# Reshaping a nanobody against an Asgard GRAM domain-containing protein

The target, a GRAM domain-containing protein from the Asgard group: MFKKKSKIILEKFPEEDIIKKQVGANCFGQESKGLRQIRGNGVLILTDEELFFEYWVPEREIHIPIKSINAIEKTKWHLKKTKGRPLLKVNYFNDEGEEDSIAWWVNDVQEWVNVLERKILSS

The starting nanobody, numbered sequentially rather than by an antibody scheme: QVQLQESGGGLVQAGGSLRLSCTASGRTDITYRVGWFRQAPGKEREFVATVLFINGNMDYADSVKGRFTISRDNAKNTVYLQMNSLKPEDTAVYYCAAQTSVVGKGSEYFDYWGQGTQVTVSS

Modelled complex:
Amino acid sequence: MFKKKSKIILEKFPEEDIIKKQVGANCFGQESKGLRQIRGNGVLILTDEELFFEYWVPEREIHIPIKSINAIEKTKWHLKKTKGRPLLKVNYFNDEGEEDSIAWWVNDVQEWVNVLERKILSS
Amino acid sequence: QVQLQESGGGLVQAGGSLRLSCTASGRTDITYRVGWFRQAPGKEREFVATVLFINGNMDYADSVKGRFTISRDNAKNTVYLQMNSLKPEDTAVYYCAAQTSVVGKGSEYFDYWGQGTQVTVSS
């Protein structure tokens, strides 16, 4: 459990800006980076402006602007990997205008879908 | 409840053009994605193009990229499909469909469907 790393990550955002968070979210990787990625744990944070994820190790940040998100999905598989439970999948357009996707295991996928959808539809 | 009405289908020679229209009525305020699907005799219904109303993102099937253009007129609650350089393989019934969320992308996530309009491309 990476309590100190997670605290540092969360402190990057004012508490009032955080709509939803999960410490210990498991990222399955970005489709654009290929199939040989391994899953990594970190912190998933939703704000008014972005869906943000940072790995505990290596310390790598992923920023997905809300306005770039095209669709939300629940899926059991991403990049040929699974945990046997539904994953939160997000389809988005990257900075180059190309479609990409990313998925996480999170504690309550349906709650994440509901909150994220409300943010997307209100932006 | 959303009602969709297609128009603009017909018979055209290969190389020709047609413009399909899809006019929406009813609860158009909850319609976030509109798309065109087509079904040829004896084949499964297939995706053609979509537009997401929130950010204007457009998606096309590979088979129609560069030939078909989806567009929207918000004042008329109408989505258009401009079909250029038509081929006999484009012969199908074309359906307009509407999605009332951003969760999911496949045809099974489209809740409202028009009756379809026949497009026939002769050689």
């Amino acid at each position: 459990m990476f309590k100190k790393k997670s605290k540092i990550i969360l402190e990057k955002f004012p508490e009032e800006d955080i709509i939803k968070k999960q410490v210990g979210a498991n990222c399955f990787g970005q489709e654009s980076k290929g199939l040989r990625q391994i899953r990594g744990n970190g912190v998933l944070i939703l704000t008014d402006e972005e869906l943000f994820f940072e790995y505990w190790v290596p310390e790598r940040e992923i920023h997905i602007p809300i306005k770039s998100i095209n669709a939300i999905e629940k899926t059991k598989w991403h990049l040929k990997k699974t945990k046997g439970r539904p994953l939160l999948k997000v389809n988005y357009f990257n900075d180059e205008g190309e479609e990409d996707s990313i998925a996480w295991w999170v504690n309550d996928v349906q709650e994440w879908v509901n909150v994220l959808e409300r943010k997307i539809l209100s932006s | 409840q959303v009602q969709l009405q297609e128009s603009g289908g017909g018979l055209v020679q290969a190389g020709g053009s047609l413009r399909l229209s899809c006019t929406a009525s009813g609860r158009t305020d909850i319609t976030y994605r509109v798309g065109w699907f087509r079904q040829a005799p004896g084949k499964e219904r297939e995706f053609v193009a979509t537009v997401l109303f929130i950010n204007g993102n457009m998606d096309y099937a590979d088979s129609v990229k560069g030939r078909f253009t989806i567009s929207r007129d918000n004042a008329k609650n109408t989505v258009y499909l401009q079909m250029n350089s038509l081929k006999p393989e484009d012969t199908a019934v074309y359906y307009c469909a509407a999605q009332t969320s951003v969760v999911g992308k496949g045809s099974e996530y489209f809740d409202y469907w028009g009756q379809g309009t026949q497009v026939t491309v002769s050689s």

The target site combines strand residues (N70 to E73, N91, F93, E99), helical residues (K67, S68, V113, E117, I120, L121) and loop residues I69 and S123. The nanobody's V102 and G104, in CDR3, form backbone hydrogen bonds with target I72. All structures and outcomes here are computed predictions, not measurements. Each mutant is compared with the parent sequence, the best design up to that point.

## The rim of the binding surface

D59 in CDR2 lies near the like-charged target E99, and S101 in CDR3 grazes target E117. What do D59->Q and S101->R do to engagement? They are predicted to weaken it greatly, leaving no reliable pose. Both look electrostatically sensible, but arginine may be too bulky here.

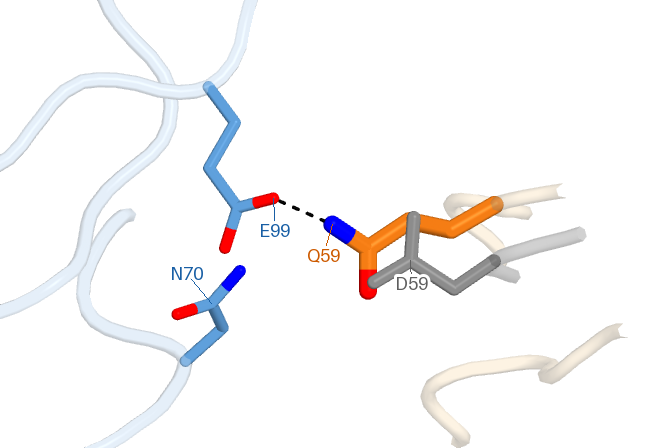
D59->Q near target N70 and E99, with the old side chain gray, the new one orange and target residues blue. Dashes in these pictures mark polar contacts in a single prediction; the description keeps to bonds found in a majority of the models.

In CDR2, L52 rests on target N70, and I54 on target I120 and L121. Do L52->D and I54->V make a better, worse or equivalent binder? A far worse one is predicted, with no dependable placement. Adding a charge while trimming a hydrophobic contact may undermine the packing.

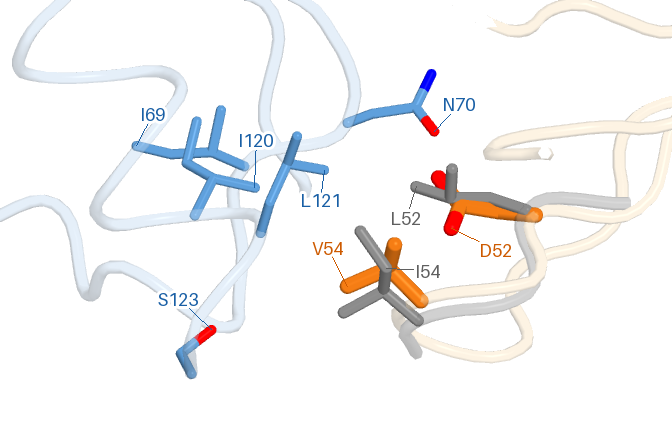
L52->D and I54->V overlaid on the parent pose, near target N70, I120 and L121.

Neither T31 in CDR1 nor S107 in CDR3 touches the target consistently. Would T31->I with S107->A bind more strongly or more weakly? More weakly, by prediction. The nanobody's Y32 and I54 gain contacts while its V103 loses target V113, so any effect is probably indirect.

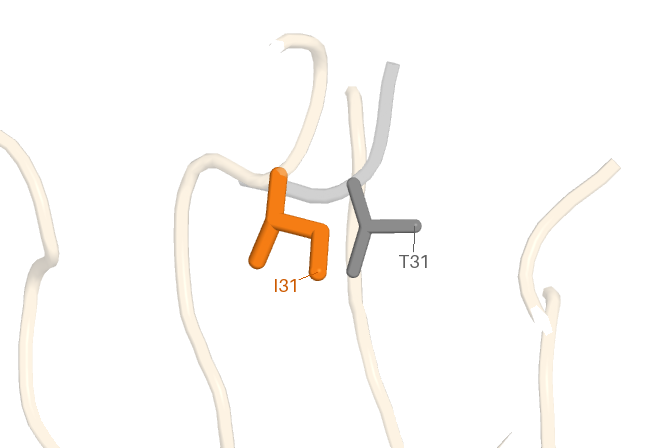
T31->I, with no target residue close enough to draw.

## Around target N70 and A71

L52 lies against target N70, while K105 in CDR3 packs on target A71 and forms a salt bridge with target E99. How do L52->H and K105->W affect engagement? It is expected to fall sharply, and no convincing complex emerges. Tryptophan cannot make the salt bridge, and either ring may crowd the interface.

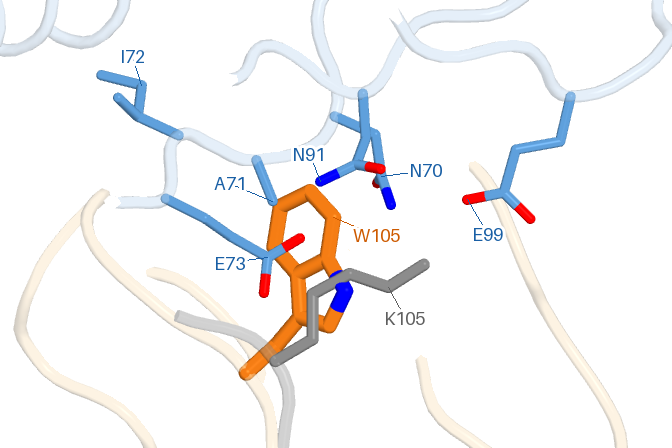
K105->W overlaid on the parent pose, near target A71, E73 and E99.

In CDR1, Y32 touches target L121, and R33 hydrogen-bonds to target N70, including its backbone. Is a mutant with Y32->F and R33->M better, worse or equivalent? It is modelled as far worse, with an uncertain pose. Methionine lacks arginine's hydrogen-bond donors, a plausible cause.

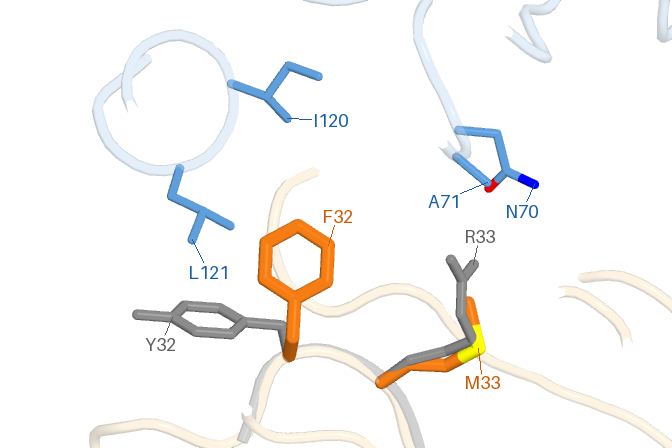
Y32->F and R33->M overlaid on the parent pose, near target N70 and L121.

R33 and L52 both meet target N70. Would R33->F with L52->V strengthen or weaken binding? The prediction is much weaker binding, without a trustworthy pose. Phenylalanine also has no side-chain donor for the target backbone, though the shorter valine may share the blame.

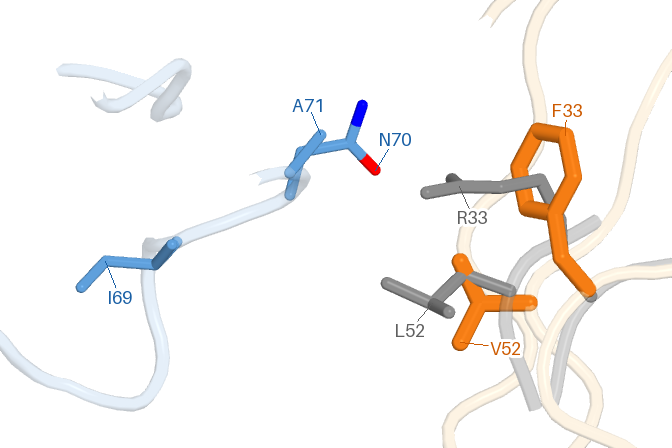
R33->F and L52->V overlaid on the parent pose, near target I69, N70 and A71.

L52 contacts target N70, while V102 sits against target E117, I120 and L121. What follows for engagement from L52->K and V102->S? A large loss is predicted, with no settled pose. Serine could keep the backbone hydrogen bonds, but probably covers this largely hydrophobic patch poorly.

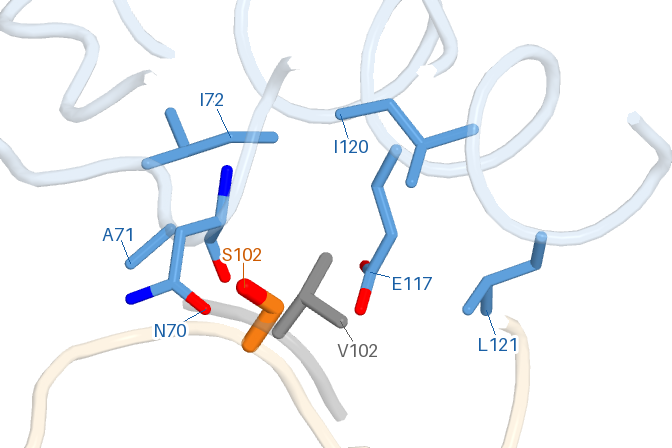
V102->S overlaid on the parent pose, near target I72, E117, I120 and L121.

## From target K67 to the C-terminus

Y32 leans on target L121, and N57 in CDR2 on target F93. Do Y32->K and N57->F give a better, worse or equivalent binder? A better one is predicted, and it becomes the parent sequence. K32 still touches target L121, while F57 reaches target S68 and N70 as well as F93. The ring's wider coverage is a likely reason, although neither replacement is tested alone.

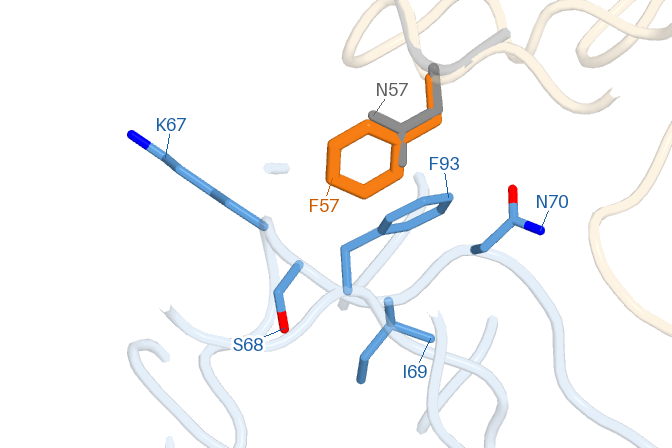
N57->F near target K67, S68, I69, N70 and F93.

R33 hydrogen-bonds to target N70, and N55 in CDR2 to the backbone of target K67. Would R33->H with N55->R bind more strongly or more weakly? More strongly, in the model, and both are carried forward. H33 keeps the bond to the target N70 backbone. R55 keeps the target K67 bond and adds bonds to the C-terminal S123, probably thanks to its reach and multiple donors. The nanobody's K65 takes over the target E99 salt bridge from K105.

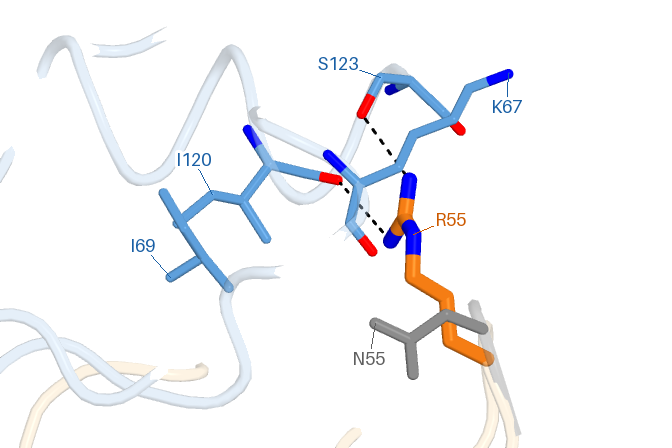
N55->R near target K67, I69, I120 and S123.

## CDR3 and its partners in CDR2

M58 in CDR2 skims target F93 and E99, and V103 in CDR3 nestles against target I72, V113 and E117. What do M58->T and V103->I mean for engagement? It is predicted to drop steeply. T58 remains peripheral, I103 loses target I72, and R55 loses its bond to the target S123 backbone. The extra carbon at 103 may upset a close fit.

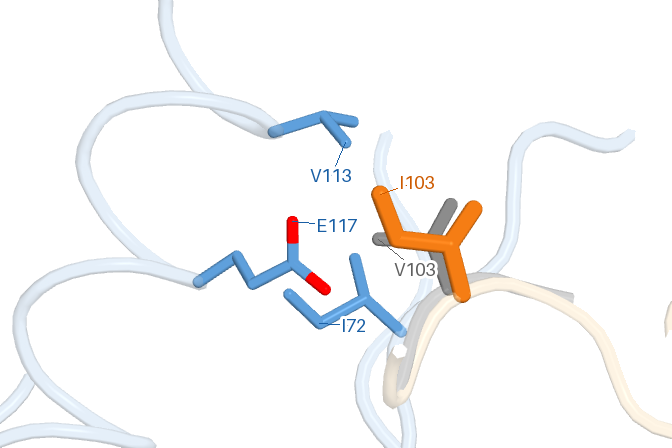
V103->I near target I72, V113 and E117.

M58 only brushes target F93 and E99, as S101 does target E117. Is the mutant with M58->L and S101->Y better, worse or equivalent? Far worse, by prediction, with no reliable placement. A second large residue at 101 suggests limited room, although methionine 58 may matter too.

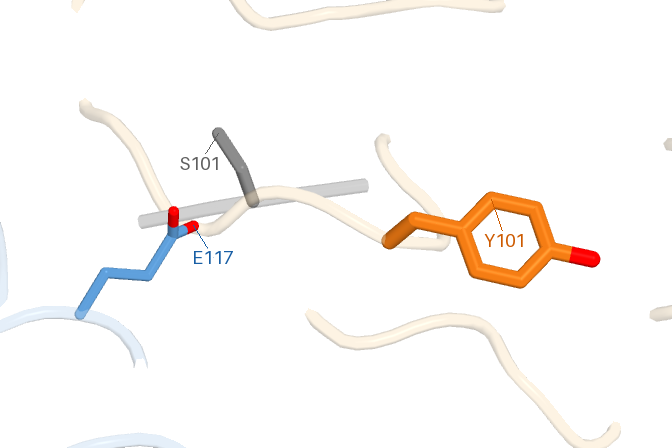
S101->Y overlaid on the parent pose, near target E117.

L52 now just grazes target I69 and N70, while K105 lies along target A71 and E73. Would L52->T with K105->R strengthen or weaken binding? It is expected to be much weaker, and the pose becomes uncertain. Arginine preserves the charge and leucine's contact is slight, so the contacts do not explain this.

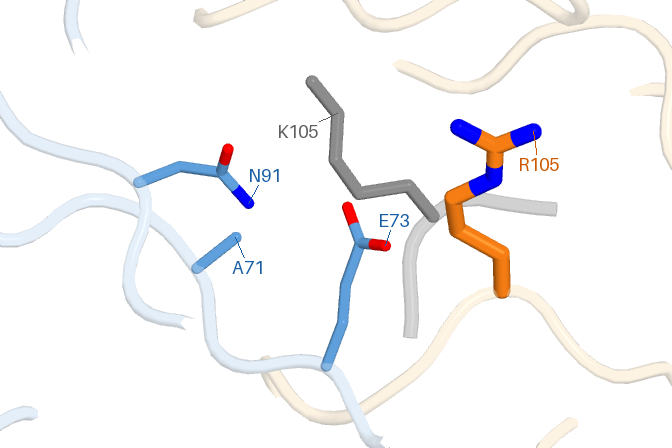
K105->R near target A71, E73 and N91.

## CDR2 and the neighbouring loops

L52 sits lightly by target I69 and N70, and R55 links target K67 and S123. How do L52->G and R55->N change engagement? The model predicts a large decline. G52 makes no steady contact, and N55 moves to target S68 and F93. F57 leaves target K67, S68 and I69 for N91 and E99. Losing leucine's support or arginine's anchor may let CDR2 slide.

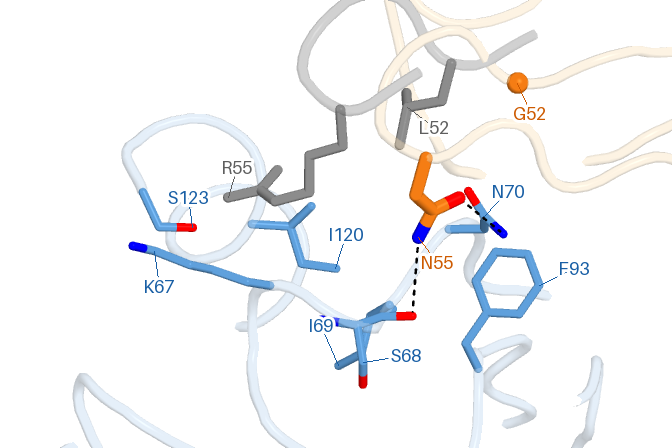
L52->G and R55->N near target K67, S68, N70, F93 and S123.

H33 packs on target N70 and bonds to its backbone, while F53 in CDR2 has no lasting target contact. Do H33->R and F53->L yield a better, worse or equivalent binder? A better one is predicted, and it becomes the parent sequence. R33 regains its second bond to target N70, D59 also bonds to N70, and K105 recovers the target E99 salt bridge from K65. This richer polar network may explain the gain, though L53, still without steady contact, could help indirectly.

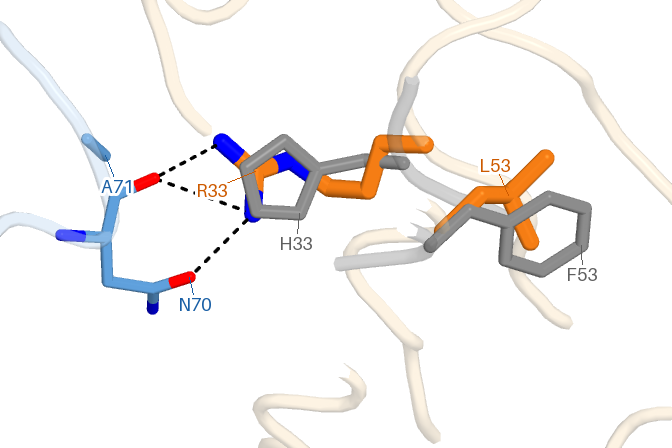
H33->R and F53->L near target N70 and A71.

D59 now bonds to target N70 while remaining near target E99, and S101 grazes target E117. Would D59->Q with S101->K bind more strongly or more weakly? Much more weakly, by prediction. Q59 keeps the bond and K101 packs on target E117, but V102 and V103 both lose target I72, and V103 loses target V113. Bulk at 101 may displace CDR3, although D59->Q is never tested separately.

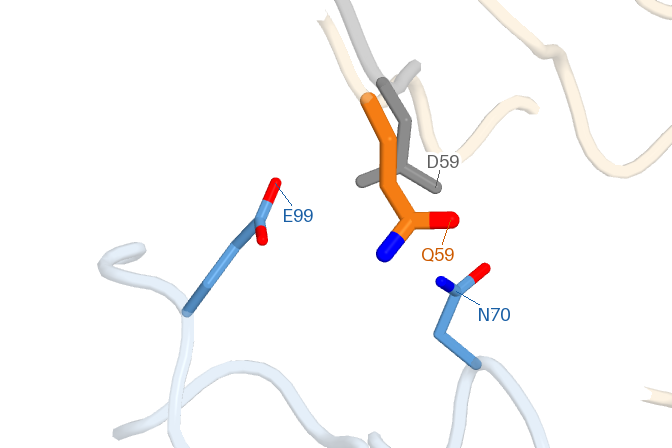
D59->Q near target N70 and E99.

L52 lightly touches target I69 and N70, while F57 spans target K67 to N70 and F93. What do L52->E and F57->T do to engagement? They are predicted to weaken it greatly, leaving no credible pose. Threonine probably cannot cover the ring's footprint, and glutamate may be a poor substitute for leucine.

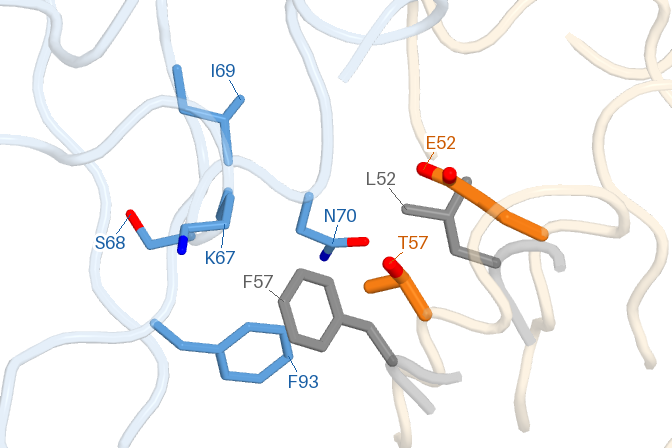
L52->E and F57->T near target K67, S68, I69, N70 and F93.

## What the target asks of a binder

The best design carries Y32->K, F53->L, N55->R and N57->F. It has a confidently modelled interface and is predicted to bind far better than the starting nanobody.

Its sequence: QVQLQESGGGLVQAGGSLRLSCTASGRTDITKRVGWFRQAPGKEREFVATVLLIRGFMDYADSVKGRFTISRDNAKNTVYLQMNSLKPEDTAVYYCAAQTSVVGKGSEYFDYWGQGTQVTVSS

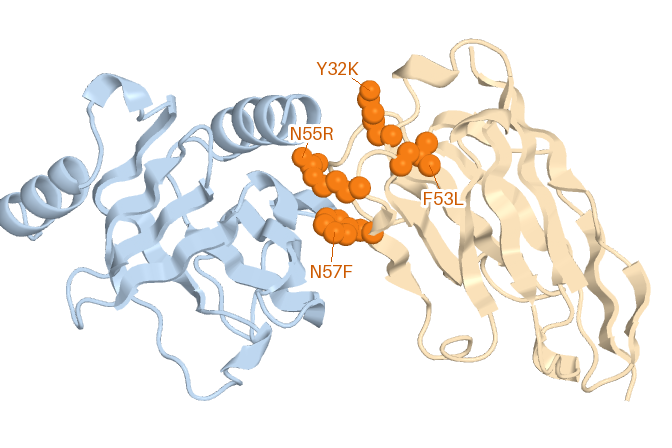
The whole final complex, with the target pale blue, the binder pale orange and side chains that differ from the start as orange spheres.

The predictions favor a CDR3 that pairs its backbone with target I72 and sets compact hydrophobic residues, V102 and V103, against target I72, V113, E117 and I120. They favor a hydrogen-bond donor at 33 for target N70, a long arginine at 55 reaching target K67, I120 and S123, and an aromatic ring at 57 covering target K67 to N70 and F93. K105 supplies a salt bridge to target E99, and lysine at 32 preserves contact with target L121.

They disfavor nonpolar residues at 33, large ones at 101, and replacing L52, M58, D59 or K105, even where the existing contact looks slight or electrostatically awkward. Because every mutant carries two replacements, these preferences for single positions remain inferences.